# An antibody Fv against a BrnT family toxin

The target is a BrnT family toxin from the Rhizobium/Agrobacterium group, possibly a single domain of the protein.

Target sequence: MKITFDETKRAKTLRERQLDMAHLTIDFFEHATVFEARDDRFMAIGEFDGLAVTVIFKFLGTEAISVISFRRASRKERTWI

Starting Fv: VH: QVQLVQSGAEVKETGESLNISCKVSGNDTSIGGISWVRQMPGNGLEWMGRIDPYFDSLNYRPSFQGHVTISADKSTSTAYLQWRSLKASDTAMYYCARLGVIRRTRGGVSPDPDIWGQGTMVTVSS VL: EIVMTQSPLTLPVTPGAPASISCRSSQSLLSYFGDDYLDWYLQKPGQSPQLLIYLASNRYSGVPDRFSGSGSGTDFTLKISRVEAEDVGVYYCMQYVSLDDFGQGTRLEIK

Here is the predicted structure of the unmutated complex.
Amino acid sequence: MKITFDETKRAKTLRERQLDMAHLTIDFFEHATVFEARDDRFMAIGEFDGLAVTVIFKFLGTEAISVISFRRASRKERTWI
Amino acid sequence: QVQLVQSGAEVKETGESLNISCKVSGNDTSIGGISWVRQMPGNGLEWMGRIDPYFDSLNYRPSFQGHVTISADKSTSTAYLQWRSLKASDTAMYYCARLGVIRRTRGGVSPDPDIWGQGTMVTVSS
Amino acid sequence: EIVMTQSPLTLPVTPGAPASISCRSSQSLLSYFGDDYLDWYLQKPGQSPQLLIYLASNRYSGVPDRFSGSGSGTDFTLKISRVEAEDVGVYYCMQYVSLDDFGQGTRLEIK
């Protein structure tokens, strides 16, 4: 499985949040709690570099995912880790 | 413990506007959106659309887009279904629902609660 | 667009007899996780719909074990091993791969 993202969004996220989408790995997703929101949206909540984070993503066919958002987990979201 | 409570039955005339509501009550920690489902008399269920303020998403079944407006007010935990100009064919029962979200962990798969409102009957006379 | 087709549309059943309802989708409903995004609902007379089966084969909380779901990809079946009077109503399959969409419904009747 391949992890993809929009480069403009990656740069903005890195600049504003100090989180780099390019550093997300399959291991993160395998250990995360995954919520299957309707409308082709998924939310992974887990630990990344010692931080509680939330990743919004969608599937691109059967072989890849697209990371849409990468941020610190909210207080409410941390209850799901 | 979470309930979806819909506004009361409506009797309207063709051409009138209408706004019906669906309030989420209880200790709601859910991340699912609110769907609207139409059931015309004697007919099956038709999914109309869903609003999810958590993901900032709003999706309509194409046949309903432009005819109805789905909206939500986060401060009151209320979703709305609105018509600017009712047609006789809008006579139906309307349900709101929080269709269950699937949680996946290393320990397995479980659904969040699947919750439906009681329905709002809308009757449109010509 | 994914087309959902149920058969039969009307199912008269003698009490205590088994029942089987078919649902076919125009596209695969298989998720990346290996499950199928296919739920089964029952709407009893005068009531809101209620979830019976999620992800094709899992019984929802409180659903009797006489209900079972099976199938994968495009072909799904709901079975009731022994129909009871309280099972009367309309059964719907629903996909949520692309928007949500219900089948036409199968009305189960006691004959």

The site centred on the target's strand from Thr33 to Arg38, flanked by Phe42, Met43, Ile56 and Phe59 and by helical residues such as His31 and Trp80. In the starting model, CDR-H3 ran along that strand, hydrogen bonding to its backbone at Val34 and Glu36, while residues from both antibody chains gathered around the target's Arg38.

Antibody residues are labelled VH or VL and numbered sequentially along each chain. Each variant was built on the baseline, the best design up to that point. All structures and binding outcomes here are computational predictions, and none was measured.

## The hydrophobic patch and the heavy-chain loops

VH Ile31Trp/VL Tyr96Gln made predicted binding much weaker. VH Ile31, in CDR-H1, had rested against the target's Phe35 and Met43, and VL Tyr96, in CDR-L3, against its Arg38. The variant could not be placed reliably on the target. Tryptophan may have been too bulky, or glutamine a poor substitute for a ring, but the two effects could not be separated.

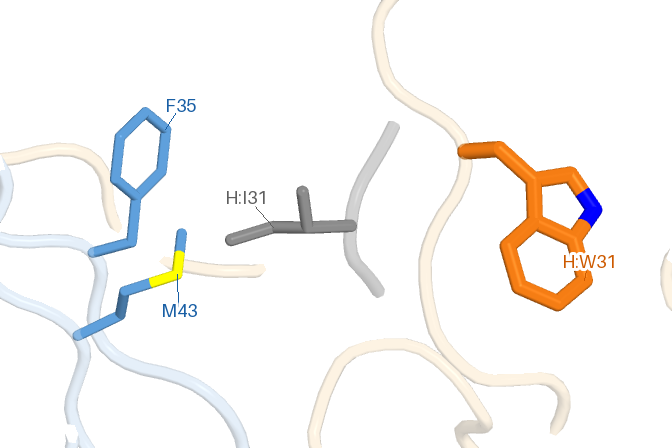
VH Ile31Trp laid onto the earlier pose near target Phe35 and Met43, with the old side chain gray, the new one orange and target residues blue. Dashes in these pictures mark polar contacts in a single prediction; the text goes by what most predictions agree on, which may be fewer bonds.

With VH Thr29Ser/Tyr54Arg/Pro111Ile/Pro113Ser, the modelled interaction got stronger, and this became the baseline. The contacts did not explain the gain. VH Tyr54, in CDR-H2, had leaned on the target's Met43 and Glu77, and VH Thr29 had grazed its Lys76 and Trp80, yet none of the new residues held a steady contact. Removing the CDR-H3 prolines, which also lacked steady contacts, may have let that loop settle differently.

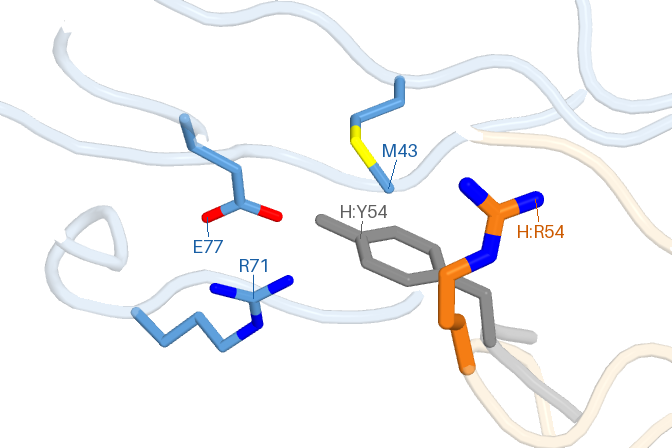
VH Tyr54Arg with target Met43, Arg71 and Glu77.

VH Gly107Asp/Gly108Ser also strengthened predicted binding and was carried forward. Neither CDR-H3 position touched the target steadily, before or after, and VH Phe55 actually lost its contact with the target's Met43. Glycine allows unusual backbone freedom, so replacing a pair may have steadied the loop, although that is only an inference.

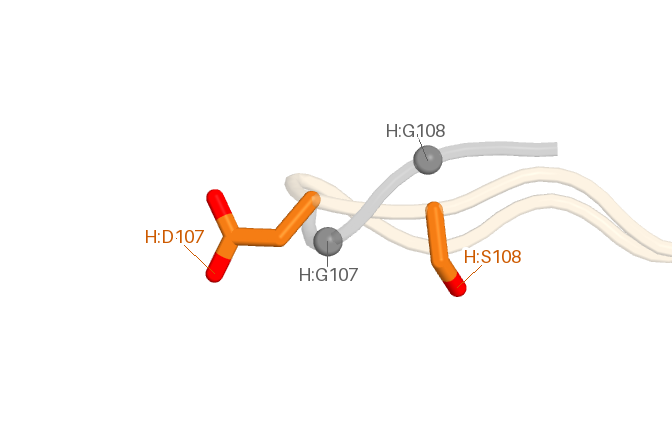
VH Gly107Asp/Gly108Ser, with no target residue close enough to be drawn.

## CDR-L1 and the sides of the strand

Predicted binding became far weaker with VH Thr105Met/VL Tyr32Met. The VH methionine still lay on the target's Thr33, while the VL methionine kept the tyrosine's contact with target Phe59 but not with Met1. Nearby in CDR-H3, VH Arg106 let go of the target's His31, and VH Arg104 stopped packing against its Glu36. A long side chain in place of the short, branched threonine may have unsettled these neighbours.

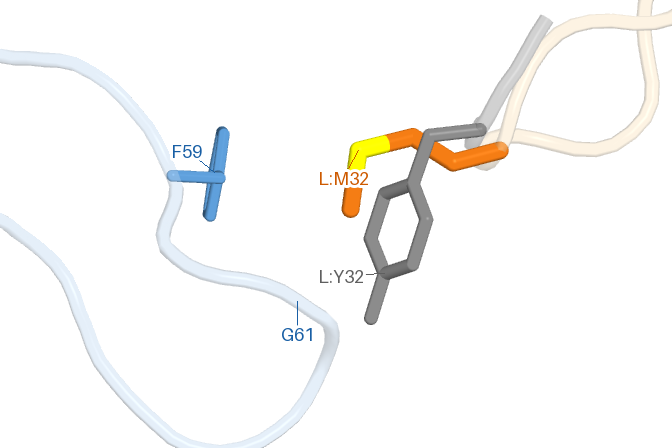
VL Tyr32Met near target Phe59 and Gly61, with the old binder laid onto the new pose.

VH Val101Thr/VL Tyr37Ile weakened the modelled interaction. Threonine, shaped much like valine, still sat on the target's Phe35, though it brought a polar group to a nonpolar contact. The clearer change was in CDR-L1. VL Tyr37 had both packed against the target's Glu36 and hydrogen bonded to it, whereas isoleucine, shorter and without a hydroxyl, only brushed it.

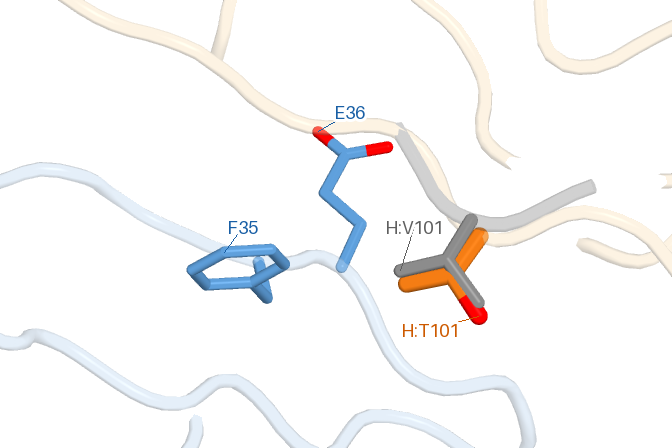
VH Val101Thr with target Phe35 and Glu36.

For VH Val109Phe/VL Tyr32Phe, predicted binding was weaker. VH position 109 had no steady target contact with either side chain. VL Phe32 kept the tyrosine's contacts with the target's Met1 and Phe59 and added Thr62, so the contacts offered no obvious reason for the decline.

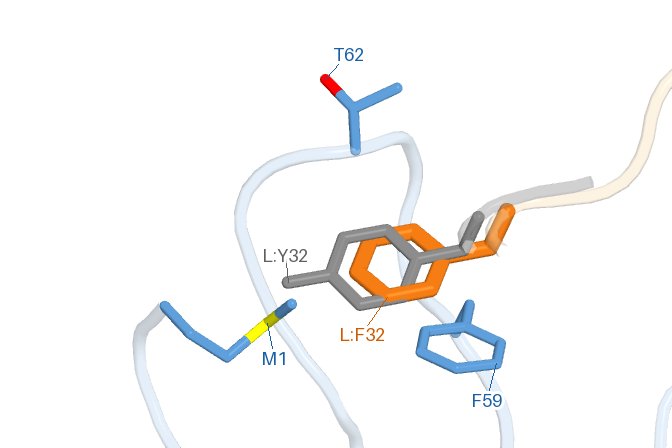
VL Tyr32Phe with target Met1, Phe59 and Thr62.

VH Asp107Gly/VL Tyr32Phe likewise gave a weaker modelled interaction. The phenylalanine made the same contacts as in the previous variant, and the restored glycine, like the aspartate, made no steady ones. The missing tyrosine hydroxyl was common to both variants and might matter, but a looser CDR-H3 could also explain this result.

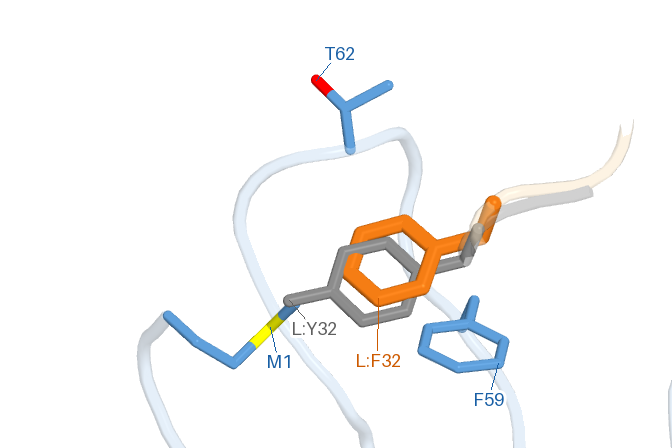
VL Tyr32Phe, from the variant carrying VH Asp107Gly, with target Met1, Phe59 and Thr62.

## CDR-H3 and the Glu36–Arg38 stretch

VH Gly32Ala/Ser113Pro left predicted binding much weaker. Neither original residue had a steady target contact, and the restored proline only grazed the target's Arg38, but the Fv shifted. VH Gly100 and Ile102 lost their backbone hydrogen bonds to the target's Arg38 and Glu36, and VH Val101 left its Phe35. New CDR-H2 hydrogen bonds to the target's Arg41 and Arg71 evidently did not compensate. Both mutations restrict the backbone, which may have altered the loops' shapes.

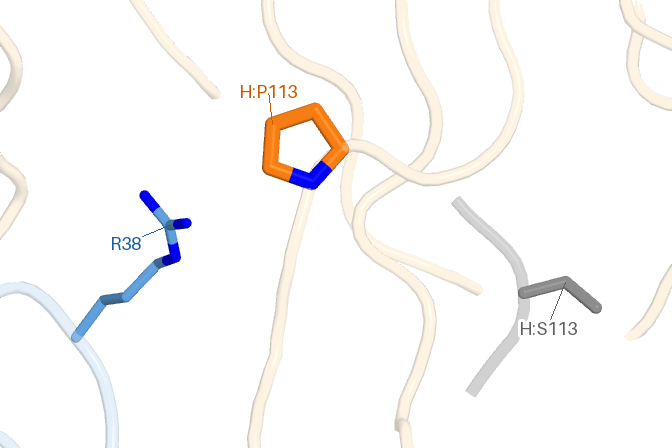
VH Ser113Pro near target Arg38, with the old binder laid onto the new pose.

The modelled interaction was far weaker with VH Arg104Trp/VL Tyr96Asp. VH Arg104 had paired its backbone with the target's Val34 and formed a salt bridge with its Glu36, a bridge tryptophan cannot make. Aspartate might seem a natural partner for the target's Arg38, but it cost the tyrosine's packing surface. No dependable pose emerged to show which mutation mattered more.

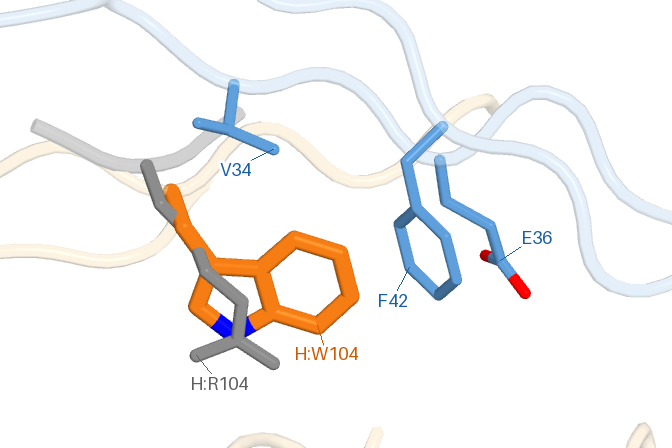
VH Arg104Trp with target Val34, Glu36 and Phe42.

VL Tyr96Glu/Asp100Asn weakened predicted binding sharply. The glutamate did form a salt bridge with the target's Arg38, replacing the tyrosine's packing, while VL position 100 touched that arginine only lightly as either residue. VH Arg104 also stopped packing on the target's Glu36. A flat ring may suit this arginine better than a new charge does, though the charge removed from VL position 100 clouds the comparison.

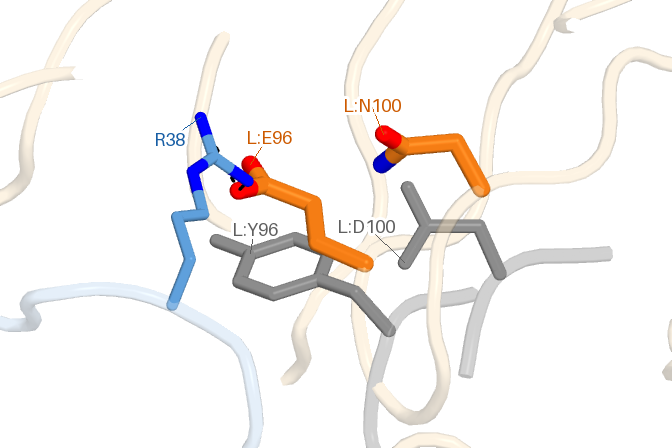
VL Tyr96Glu/Asp100Asn with target Arg38.

VH Ile102His/Arg106Tyr made the modelled interaction much weaker. VH Ile102 had lain against the target's Glu36 and hydrogen bonded to its backbone, and VH Arg106 had packed and hydrogen bonded with its His31. With rings in both places, no reliable pose was found. Isoleucine favors an extended backbone, so its loss may have disturbed the strand pairing.

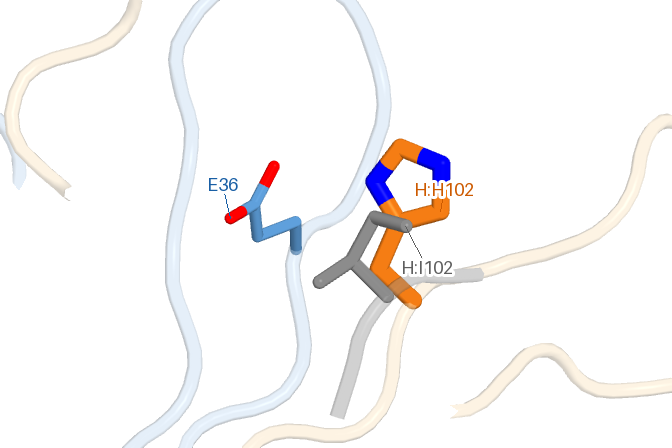
VH Ile102His with target Glu36.

With VH Gly100His/Val101Ala/Arg104Asn/VL Tyr37Gly, predicted binding was again far weaker, and the Fv moved. VH His100 lost the glycine's backbone hydrogen bond to the target's Arg38, and VH Ala101 left its Phe35. VH Asn104 landed on that phenylalanine, giving up the target's Val34 and Glu36, while VL Gly37 made no steady contact. Even the unmutated VH Ile102 lost its backbone pairing, suggesting that these contacts support one another.

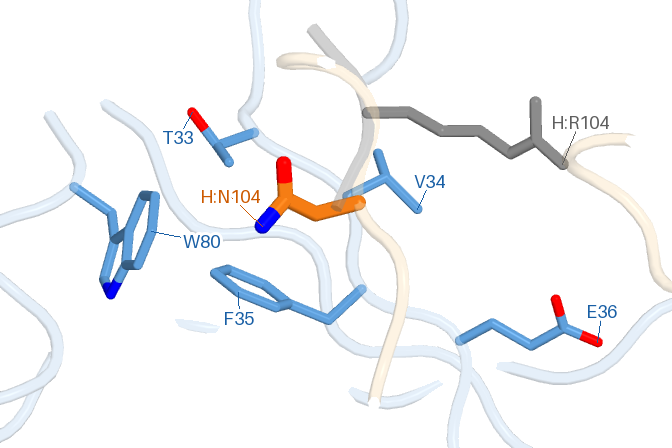
VH Arg104Asn with target Thr33, Val34, Phe35, Glu36 and Trp80.

VH Ile102Ser/VL Tyr37Phe greatly weakened the modelled interaction. Both original residues had held the target's Glu36, and the variant had no trustworthy pose. Serine offers little packing surface, and phenylalanine lacks the hydroxyl for a hydrogen bond. Like histidine earlier, serine also lacks isoleucine's branched hydrocarbon side chain, which may be what this position favors.

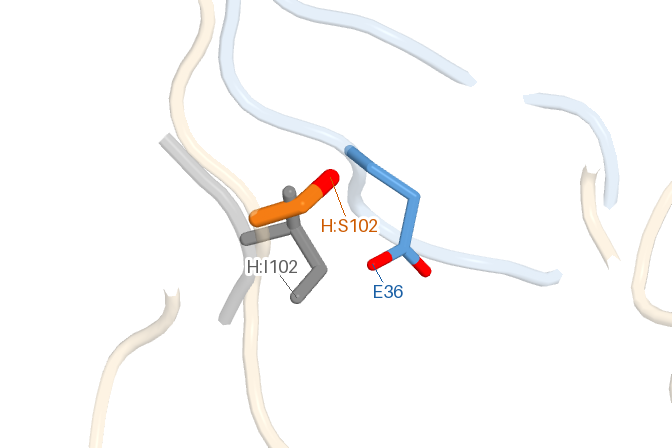
VH Ile102Ser with target Glu36.

## CDR-H2 and the light-chain aromatics

Predicted binding grew stronger with VH Asp52Asn/Asp56Ser, which became the baseline. In CDR-H2, position 52 only skimmed the target's Ala37 before and after, and position 56 had no steady contact. The changes came elsewhere: VH Ser29 and Ile31 settled onto the target's Trp80, and VH Ile31 also reached its Ala37, while some packing by VH Arg103, VH Arg104 and VL Tyr32 was lost. Removing negative charges may have eased the approach to a site bearing Glu36, Asp39 and Glu77.

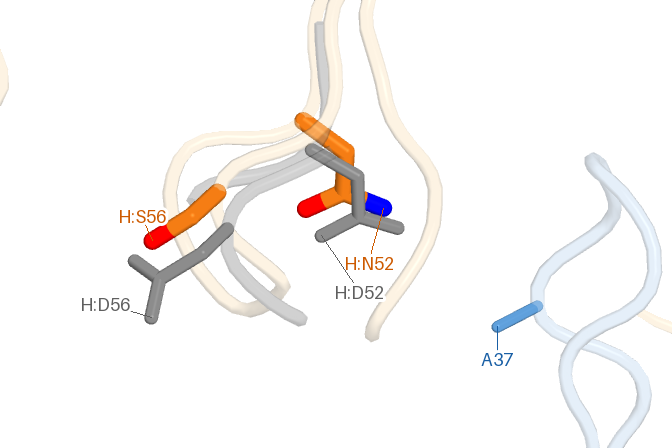
VH Asp52Asn/Asp56Ser with target Ala37.

VL Phe33Leu/Tyr96Lys produced much weaker predicted binding. VL Phe33 had nestled against the target's Phe42 and Phe59, and VL Tyr96 against its Arg38, but the variant could not be positioned with confidence. Leucine gives up ring-to-ring packing, and lysine would put a positive charge beside an arginine. Every replacement of VL Tyr96 had removed the ring and fared badly, though always alongside another mutation.

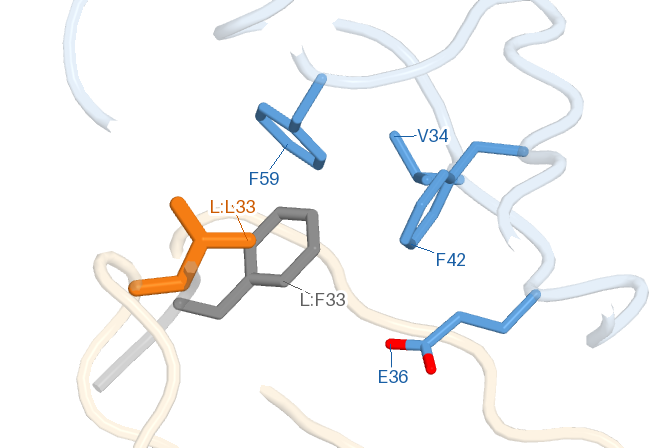
VL Phe33Leu laid onto the earlier pose near target Val34, Glu36, Phe42 and Phe59.

## The interface as a whole

The best design carried VH Thr29Ser/Asp52Asn/Tyr54Arg/Asp56Ser/Gly107Asp/Gly108Ser/Pro111Ile/Pro113Ser, with VL unchanged. Its predicted binding was far stronger than that of the starting Fv, and its interface was modelled with confidence.

Final Fv: VH: QVQLVQSGAEVKETGESLNISCKVSGNDSSIGGISWVRQMPGNGLEWMGRINPRFSSLNYRPSFQGHVTISADKSTSTAYLQWRSLKASDTAMYYCARLGVIRRTRDSVSIDSDIWGQGTMVTVSS VL: EIVMTQSPLTLPVTPGAPASISCRSSQSLLSYFGDDYLDWYLQKPGQSPQLLIYLASNRYSGVPDRFSGSGSGTDFTLKISRVEAEDVGVYYCMQYVSLDDFGQGTRLEIK

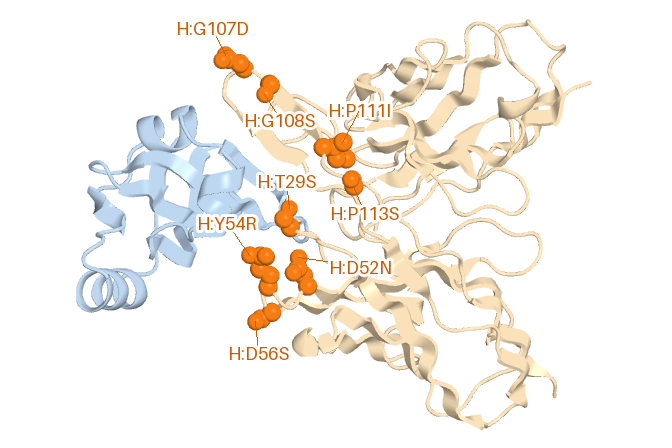
The final complex, with the target pale blue, the Fv pale orange and side chains that differ from the start shown as orange spheres.

The predictions favor a CDR-H3 paired with the target's strand: VH Gly100 hydrogen bonding to Arg38, a small nonpolar VH Val101 on Phe35, a branched VH Ile102 against Glu36, and VH Arg104 joining Val34's backbone while bridging to Glu36. They also favor VH Arg106 at the target's His31, the hydroxyl of VL Tyr37 at its Glu36, and the ring of VL Tyr96 on its Arg38, with VL Asp100 supplying an opposite charge. On the flanks, VH Ile31 and Phe55 give nonpolar cover to the target's Ala37 and Met43, and the rings of VL Tyr32 and Phe33 meet its Phe59.

The models argue against adding bulk along the strand, shrinking the side chains that hold the target's Glu36, or trading aromatic packing for charge at its Arg38. Gains came mostly from positions with little direct contact, through a less acidic CDR-H2 and fewer glycines and prolines in the later part of CDR-H3. Because mutations always came in groups, these preferences are better supported as a pattern than at any single position.